# Editing an antibody Fv against SlyA

Our target was the transcriptional regulator SlyA from Mycolicibacterium: MATAHPADPVIDRPETALGFLLNQAAVIVRDRTAAALAPLNLHPRVFGVLLLIGHQPGVTQTEASQRLRIDRTTMSQLVTDLSDRKLIKQAVSPDDRRNRRLQLTAQGSRTLRRAAALAEQVEHDVTAGLSRADTAALKSTLAQLLQSL

The starting Fv, numbered sequentially along each chain, was: VH: DVQLQESGPSLVKPSQTLSLTCSVTGDSSSIPDWSWIRKFPGNRLEYMGYVNDKGDAGYNPSLKSRISITRDTSKNQYYLDLNSVTTEDTATYYCANDPGEYWGQGTLVTVSA VL: DIVLTQSPATLSVTPGNSVSLSCRASQSVVASLHWYQQKSHESPRLLIKFASQRESGIPSRFSGSGSGTDFTLSINSVETEDFGMYFCQQTYSDPFTFGGGTKLEIK

Backbone model:
Amino acid sequence: MATAHPADPVIDRPETALGFLLNQAAVIVRDRTAAALAPLNLHPRVFGVLLLIGHQPGVTQTEASQRLRIDRTTMSQLVTDLSDRKLIKQAVSPDDRRNRRLQLTAQGSRTLRRAAALAEQVEHDVTAGLSRADTAALKSTLAQLLQSL
Amino acid sequence: DVQLQESGPSLVKPSQTLSLTCSVTGDSSSIPDWSWIRKFPGNRLEYMGYVNDKGDAGYNPSLKSRISITRDTSKNQYYLDLNSVTTEDTATYYCANDPGEYWGQGTLVTVSA
Amino acid sequence: DIVLTQSPATLSVTPGNSVSLSCRASQSVVASLHWYQQKSHESPRLLIKFASQRESGIPSRFSGSGSGTDFTLSINSVETEDFGMYFCQQTYSDPFTFGGGTKLEIK
Repeated sequence: MATAHPADPVIDRPETALGFLLNQAAVIVRDRTAAALAPLNLHPRVFGVLLLIGHQPGVTQTEASQRLRIDRTTMSQLVTDLSDRKLIKQAVSPDDRRNRRLQLTAQGSRTLRRAAALAEQVEHDVTAGLSRADTAALKSTLAQLLQSL
Repeated sequence: DVQLQESGPSLVKPSQTLSLTCSVTGDSSSIPDWSWIRKFPGNRLEYMGYVNDKGDAGYNPSLKSRISITRDTSKNQYYLDLNSVTTEDTATYYCANDPGEYWGQGTLVTVSA
Repeated sequence: DIVLTQSPATLSVTPGNSVSLSCRASQSVVASLHWYQQKSHESPRLLIKFASQRESGIPSRFSGSGSGTDFTLSINSVETEDFGMYFCQQTYSDPFTFGGGTKLEIK
């Protein structure tokens, strides 16, 4: 294990703590995304479910629950609500009648694309105070960090 | 900055097909759908349909099988075909995004014998 | 189809006075309701999106409010350049629909 340098920065206020910076940024982005999607009656969790189904048509309800770390009861309610809104459709899996395969309807796909555009505009606005190079570096560095964890 | 421009004929005979082109310039990469909207005499607006970046289209049921909206990605152009026109299709035709932050200038199409 | 009913059909106002334009939806559109201005021989101009979000470059005298089925466009201290047609549009459910319009004219 590498030893810490005596001259390394000391966490001595919120702005010098990585965990605080990440949490503050995440809260701001999440809250602004939620506000941007509210006019479409889409909460961020519902948006995440639609994203997964669009990326992986035919994903089962069980797989979606595991991928998104949403408990099975909550996922079942979300799937029912999305079906009632005609944004998704379900088919019983031939191999396991407890598992429903999920795919977007045409209306679901249109709604998802419009929501994604709004979410992307939020990202653009949040990073407007950064240079393009700094924004790219921020995303790249965060992606590298997440891969190492 | 995105700019749109409609082009096509200004006069079409009944029973013919009305064909219009929307040319898009500027950075449109963030726009998910492009739409056609028409304004009738008397100031009534009608949403005709849209096409997305994958070429999937959706149409107002009032136009049913008469309408086709397509795209050419390499030219960044979008096309409206409206079949079997009548004098009731006389209108100013616009292309726009949703909601309409960007609009073309509009092109008046008159349907008459 | 979601029907949008705009009232009044025509509104006459003396410059400097304030007005409110109404748009009512036949069913909830949540806040997916937008306002446009259209002057003679021009394309529609987006004023307000998502009920209350003023577009860049739109004067602060324009504001929007409402959610669900009842929406209002307010114009404080109307200027002579404001006359023309005003339309609402919903983008909550396909097919998207427009209101019949309100003509704002100078008294």

Every structure here, and every gain, loss or tie in binding, was computed rather than measured.

## The target's arginine-rich helix and the patch around its P39

We began with VH P32->V, in CDR-H1, where the proline rested against target R113 and A117. Predicted affinity went sharply down from that of the starting design, our running best. The Fv adopted a different pose, with the valine against target K86 and T105. Proline restricts the backbone in a way valine cannot, so it may have held the loop in a shape that suited the helix.

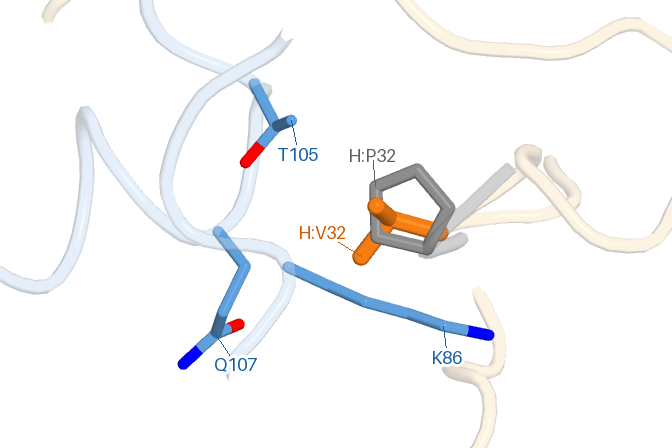
VH P32->V with target K86, T105 and Q107, the old binder overlaid on the new pose, showing the old side chain in gray, the new one in orange and target residues in blue. The close-ups each come from a single predicted structure, whose polar contacts are dashed; only those that persist from model to model count as bonds in the text.

Next came VL F96->M, in CDR-L3, whose ring lay against target R110 and R114. Relative to the running best, the edit made the modelled interaction far weaker. No reliable pose emerged, so there were no new contacts to read. An aromatic ring offers arginine a flat, electron-rich face, and a flexible methionine was probably a poor substitute.

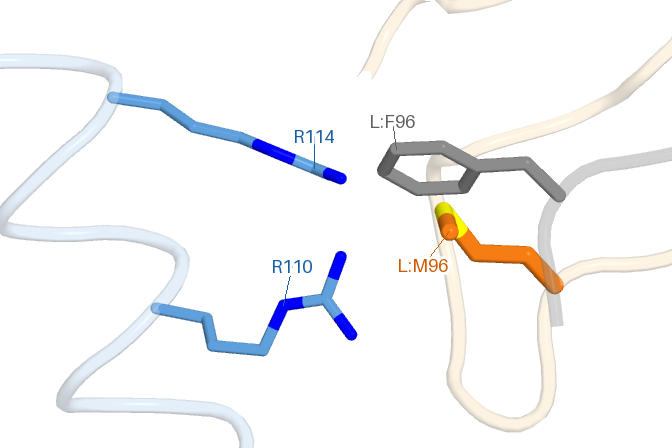
VL F96->M beside target R110 and R114.

In CDR-L1, VL S32->N replaced a serine that hydrogen-bonded to the backbone of target P39. Taken alone, this variant was predicted to bind about as tightly as the running best. Its pose differed, though, and the asparagine only grazed target G54 and S109. Those contacts did not explain the tie, and the edit was not kept.

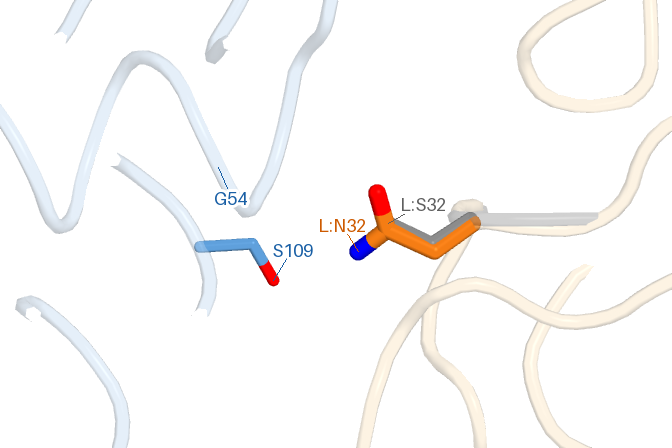
VL S32->N with target G54 and S109, the old binder overlaid on the new pose.

Now to CDR-H2 and VH Y50->N, at a tyrosine that leaned on target R110. Following this edit, the target was expected to be bound far worse than by the running best. The Fv could not be placed with confidence. Asparagine can still form hydrogen bonds, which suggests that the missing ingredient was the ring's broad surface.

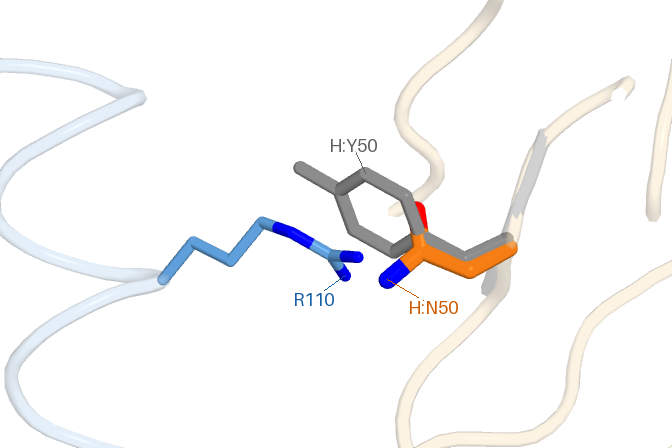
VH Y50->N with target R110, the variant superimposed on the earlier pose.

The other chain had its own position 50, in CDR-L2. There, VL F50->L changed a ring nestled against target P39, L40 and L118. With leucine, the modelled binder gripped the target far worse, and its pose was uncertain. Being hydrophobic was apparently not enough: leucine may have lacked the reach and flat shape to cover this nonpolar patch.

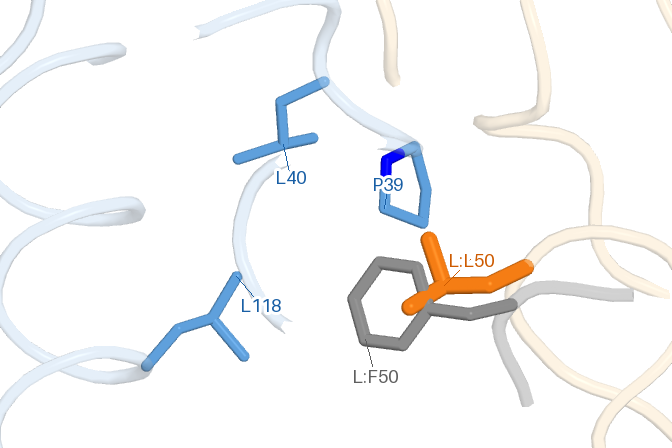
VL F50->L beside target P39, L40 and L118.

## The residues facing target R110 and R114

VH Y50->D put a negative charge where the tyrosine had met the positive target R110. In this binder, the edit greatly reduced computed binding and left no dependable pose. You might have pictured a salt bridge, but that needs the right distance and direction as well as opposite charges. Like asparagine, aspartate probably could not replace the ring's packing.

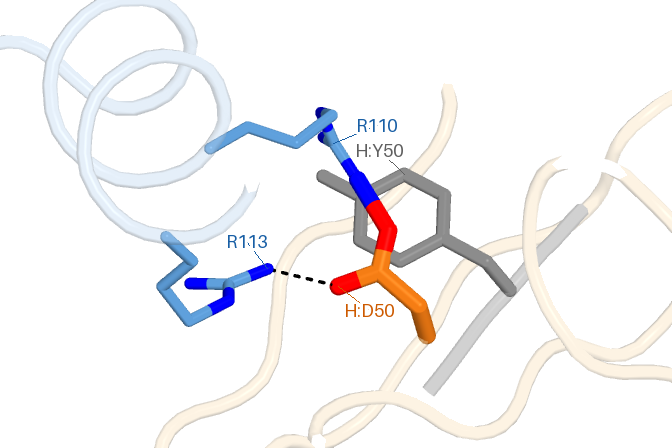
VH Y50->D beside target R110 and R113.

VL T91->D brought an acid into CDR-L3, where the threonine hydrogen-bonded to target R114 through both backbone and side chain. Predicted affinity fell steeply, and no trustworthy arrangement appeared. The threonine's hydroxyl and branched shape may have set a hydrogen-bond geometry that a carboxylate could not reproduce.

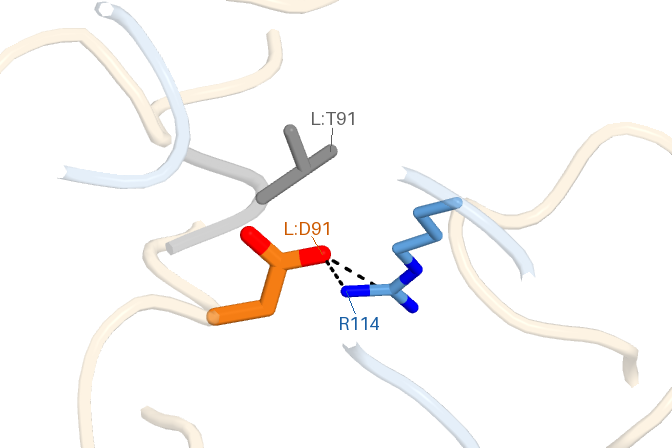
VL T91->D beside target R114.

VH Y50->V offered target R110 a nonpolar, branched neighbor in place of the tyrosine. Relative to the running best, still the starting design, this made the predicted interaction much weaker. Again the pose was unresolved. Polar, acidic and hydrophobic replacements had now all fared badly, and all were smaller and lacked a ring, so size or aromatic character seemed to matter.

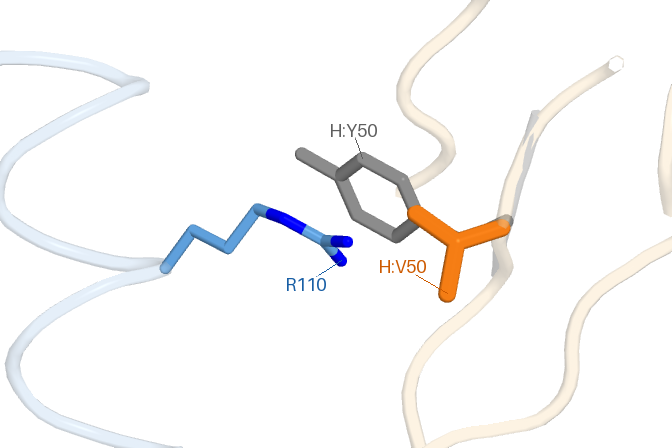
VH Y50->V with target R110, the variant superimposed on the earlier pose.

## CDR-L1 and target P39

VL V29->Y enlarged a residue that only brushed target P39. On its own, the variant was expected to bind about as tightly as the running best. The tyrosine lay against target H55 in a different pose, so the tie told us little about whether the original site had room for it. The valine stayed.

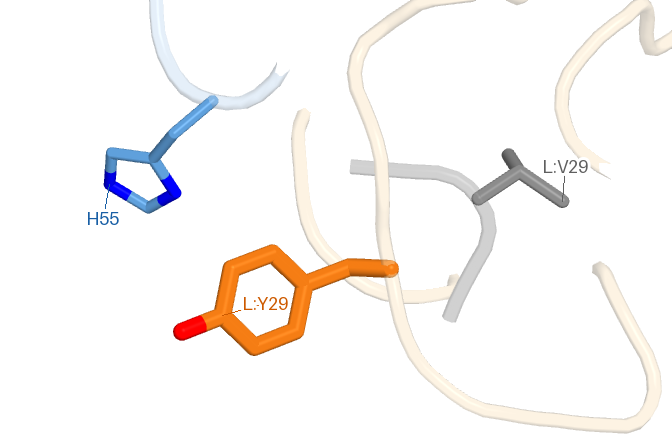
VL V29->Y with target H55, the old binder overlaid on the new pose.

One residue along, VL V30->S replaced a valine that sat against target P39 and N41. After this edit, the target was predicted to be bound better than by the running best. The serine hydrogen-bonded to the backbone of target A38 and P39. Its neighbors, VL A31 and S32, gained backbone-to-backbone hydrogen bonds with target P39, and VL Y92 gained a hydrogen bond to target R85.

Why might that be? Here a target helix gave way to a loop, and helix ends often expose carbonyls that lack partners. A small hydroxyl-bearing side chain could satisfy them, and perhaps let CDR-L1 settle closer. This variant became the running best, and VL S30 was carried forward.

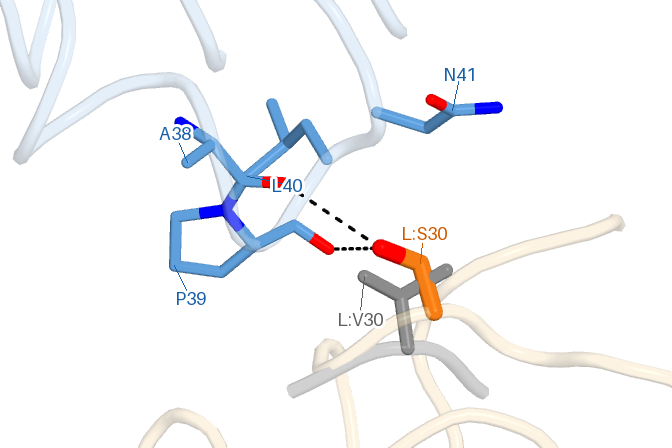
VL V30->S beside target A38, P39, L40 and N41.

On that background, VL A31->S added a hydroxyl next door. The alanine touched target P39 and shared a backbone hydrogen bond with it. With serine, the binder's predicted grip was far worse, and no convincing pose remained. Where two backbones approach so closely, even one extra oxygen may be hard to accommodate.

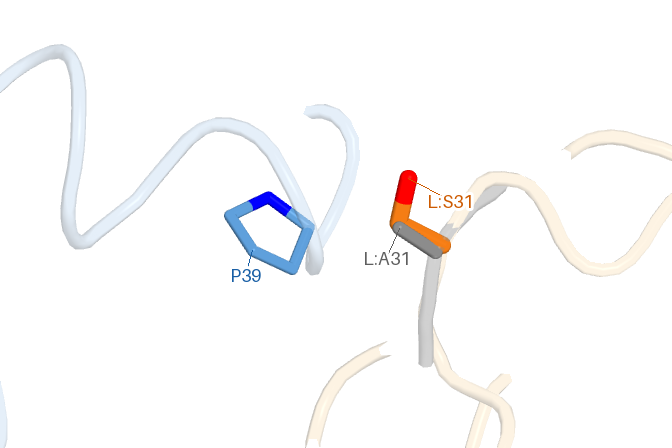
VL A31->S with target P39, the variant superimposed on the earlier pose.

VL A31->F swapped that same alanine against target P39 for a large aromatic residue. In this binder, the edit cut modelled binding sharply. The Fv shifted to another pose, with the ring on target H55 and P57. A plausible reading, which also fits the serine, is that the original site had little room beyond a methyl group.

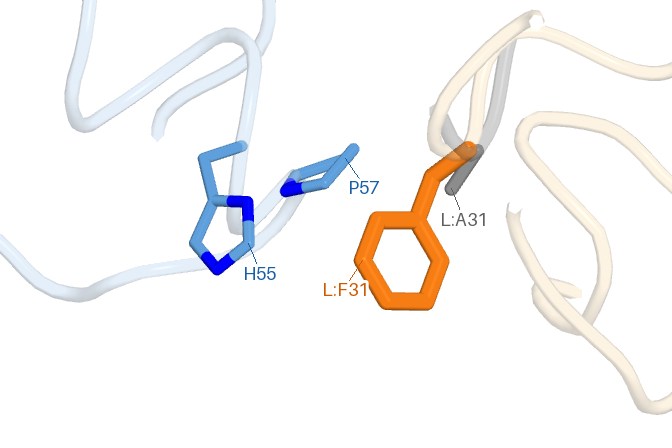
VL A31->F with target H55 and P57, the old binder overlaid on the new pose.

## The polar contacts of CDR-H1 and CDR-L3

Back in CDR-H1, VH D33->E lengthened an acid that formed a salt bridge with target R110. Predicted affinity went up. The glutamate kept that bridge, formed another with target R114 and also lay against that residue. Nearby, VH K54 took up packing against target R113, while VH N52 gave it up. The extra methylene probably let one carboxylate reach two arginines a helical turn apart. The running best now carried both VH E33 and VL S30.

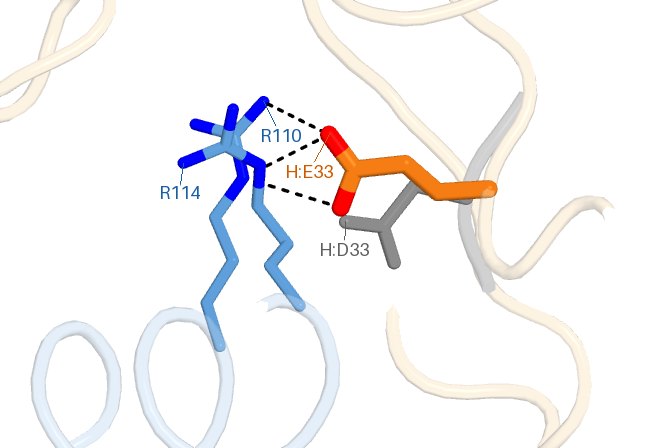
VH D33->E beside target R110 and R114.

VL Y92->F removed a hydroxyl in CDR-L3. The tyrosine lay against target L40, N41 and R85, and hydrogen-bonded to the latter two. Relative to the running best, the edit made the computed interaction far weaker, with no reliable pose. Since the ring was retained, the hydroxyl's hydrogen bonds were the likely loss.

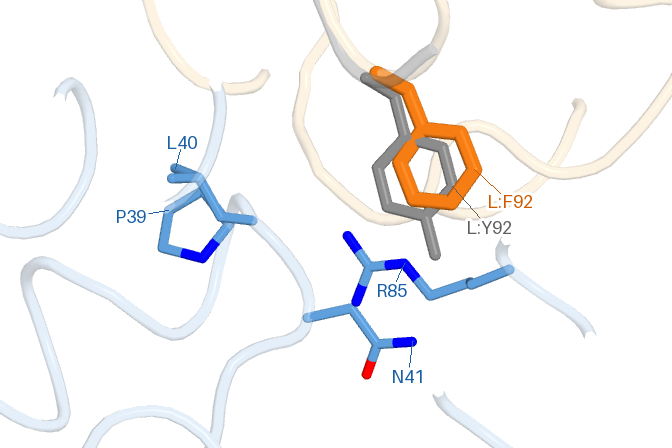
VL Y92->F with target P39, L40, N41 and R85, the variant superimposed on the earlier pose.

VH E33->N put a neutral amide where the glutamate bridged target R110 and R114. Taken alone, this variant was predicted to bind much less tightly than the running best. The pose changed, leaving the asparagine against target D95. Aspartate had offered charge, and glutamate both charge and reach; asparagine offered neither, which probably cost the Fv an anchor on the helix.

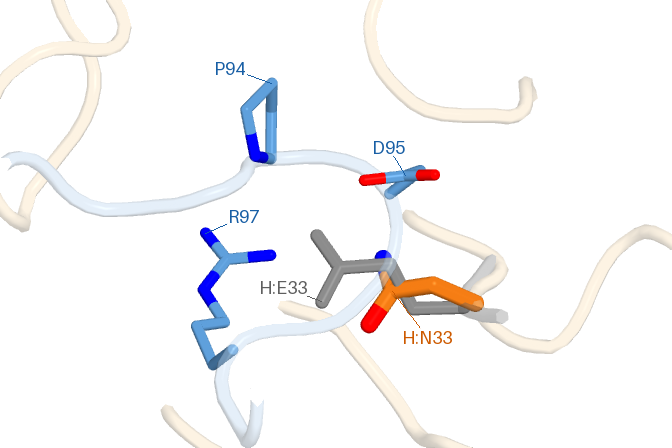
VH E33->N with target P94, D95 and R97, the old binder overlaid on the new pose.

## The VL side chains around target P39 and L40

VL A31->D introduced a charge at the alanine that rested on target P39 and bonded to its backbone. Following the edit, the target was expected to be bound far worse than by the running best. The Fv's placement was uncertain. As with serine and phenylalanine, crowding was a likely cause, perhaps compounded by a carboxylate near backbone carbonyls.

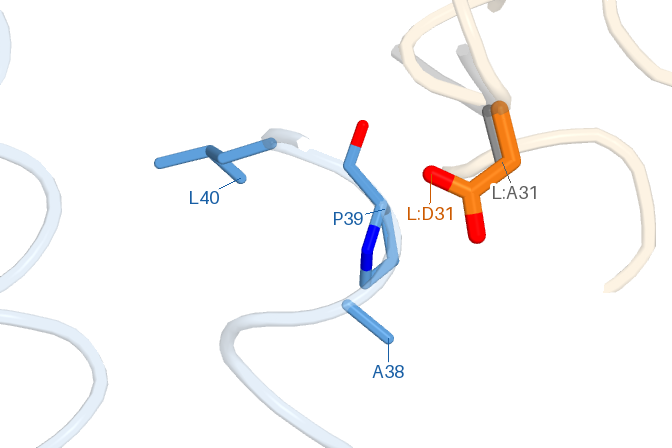
VL A31->D with target A38, P39 and L40, the variant superimposed on the earlier pose.

VL F50->V set a compact hydrophobic residue where the ring covered target P39, L40 and L118. With valine, the modelled binder held the target far less well, and no pose could be trusted. Together with the leucine result, this suggested that the patch needed a large, flat partner.

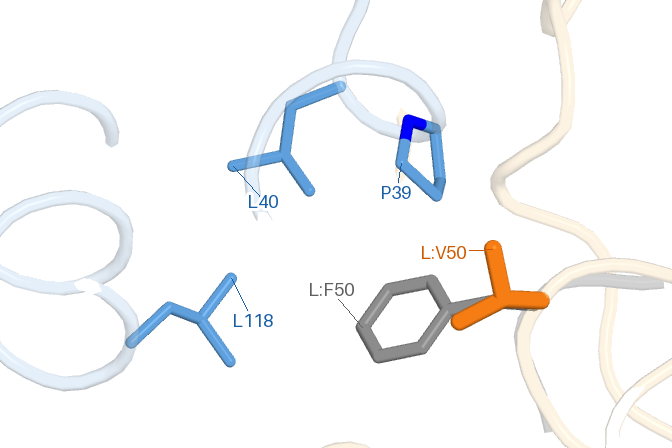
VL F50->V with target P39, L40 and L118, the variant superimposed on the earlier pose.

## The whole interface

The overall best design carried VL V30->S/VH D33->E. It was predicted to bind better than the start, and its interface was modelled with confidence.

Its sequence was: VH: DVQLQESGPSLVKPSQTLSLTCSVTGDSSSIPEWSWIRKFPGNRLEYMGYVNDKGDAGYNPSLKSRISITRDTSKNQYYLDLNSVTTEDTATYYCANDPGEYWGQGTLVTVSA VL: DIVLTQSPATLSVTPGNSVSLSCRASQSVSASLHWYQQKSHESPRLLIKFASQRESGIPSRFSGSGSGTDFTLSINSVETEDFGMYFCQQTYSDPFTFGGGTKLEIK

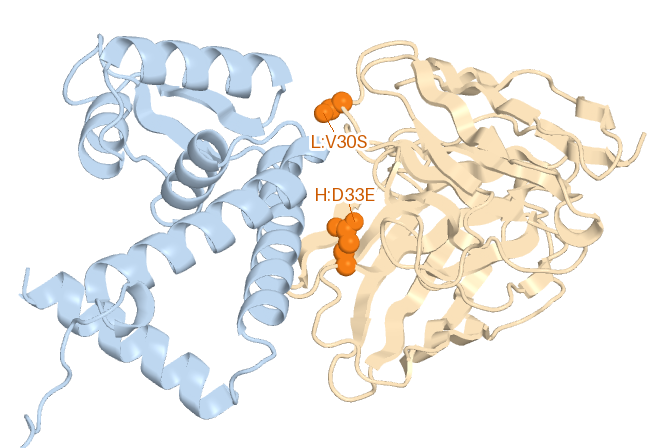
The final complex, with the target in pale blue, the binder in pale orange and the side chains from VL V30->S/VH D33->E as orange spheres.

So what did this target want? Along its arginine-rich helix, the predictions favored acids and aromatic rings working together. VH E33 reached target R110 and R114, VH D98 and VL D94 also paired with target R110, and VH D53 paired with target R113. Of these acids, only position 33 was varied, and glutamate did best. The rings of VH Y47, VH Y50 and VL F96 supplied packing, VL T91 supplied hydrogen bonds, and VH P32 probably lent shape to its loop.

Around target P39, the predictions favored small CDR-L1 residues that could approach the backbone: serine at VL 30 and alanine at VL 31. Beside them, they favored phenylalanine at VL 50 for the nonpolar patch, and tyrosine at VL 92, hydroxyl included, for target N41 and R85.

They argued against replacing the rings at VH 50, VL 50 or VL 96 with smaller side chains, enlarging VL A31, neutralizing VH 33, or trading an existing contact for an acid simply because an arginine was near. Both predicted gains came from modest edits that added polar contacts while leaving the aromatic packing in place.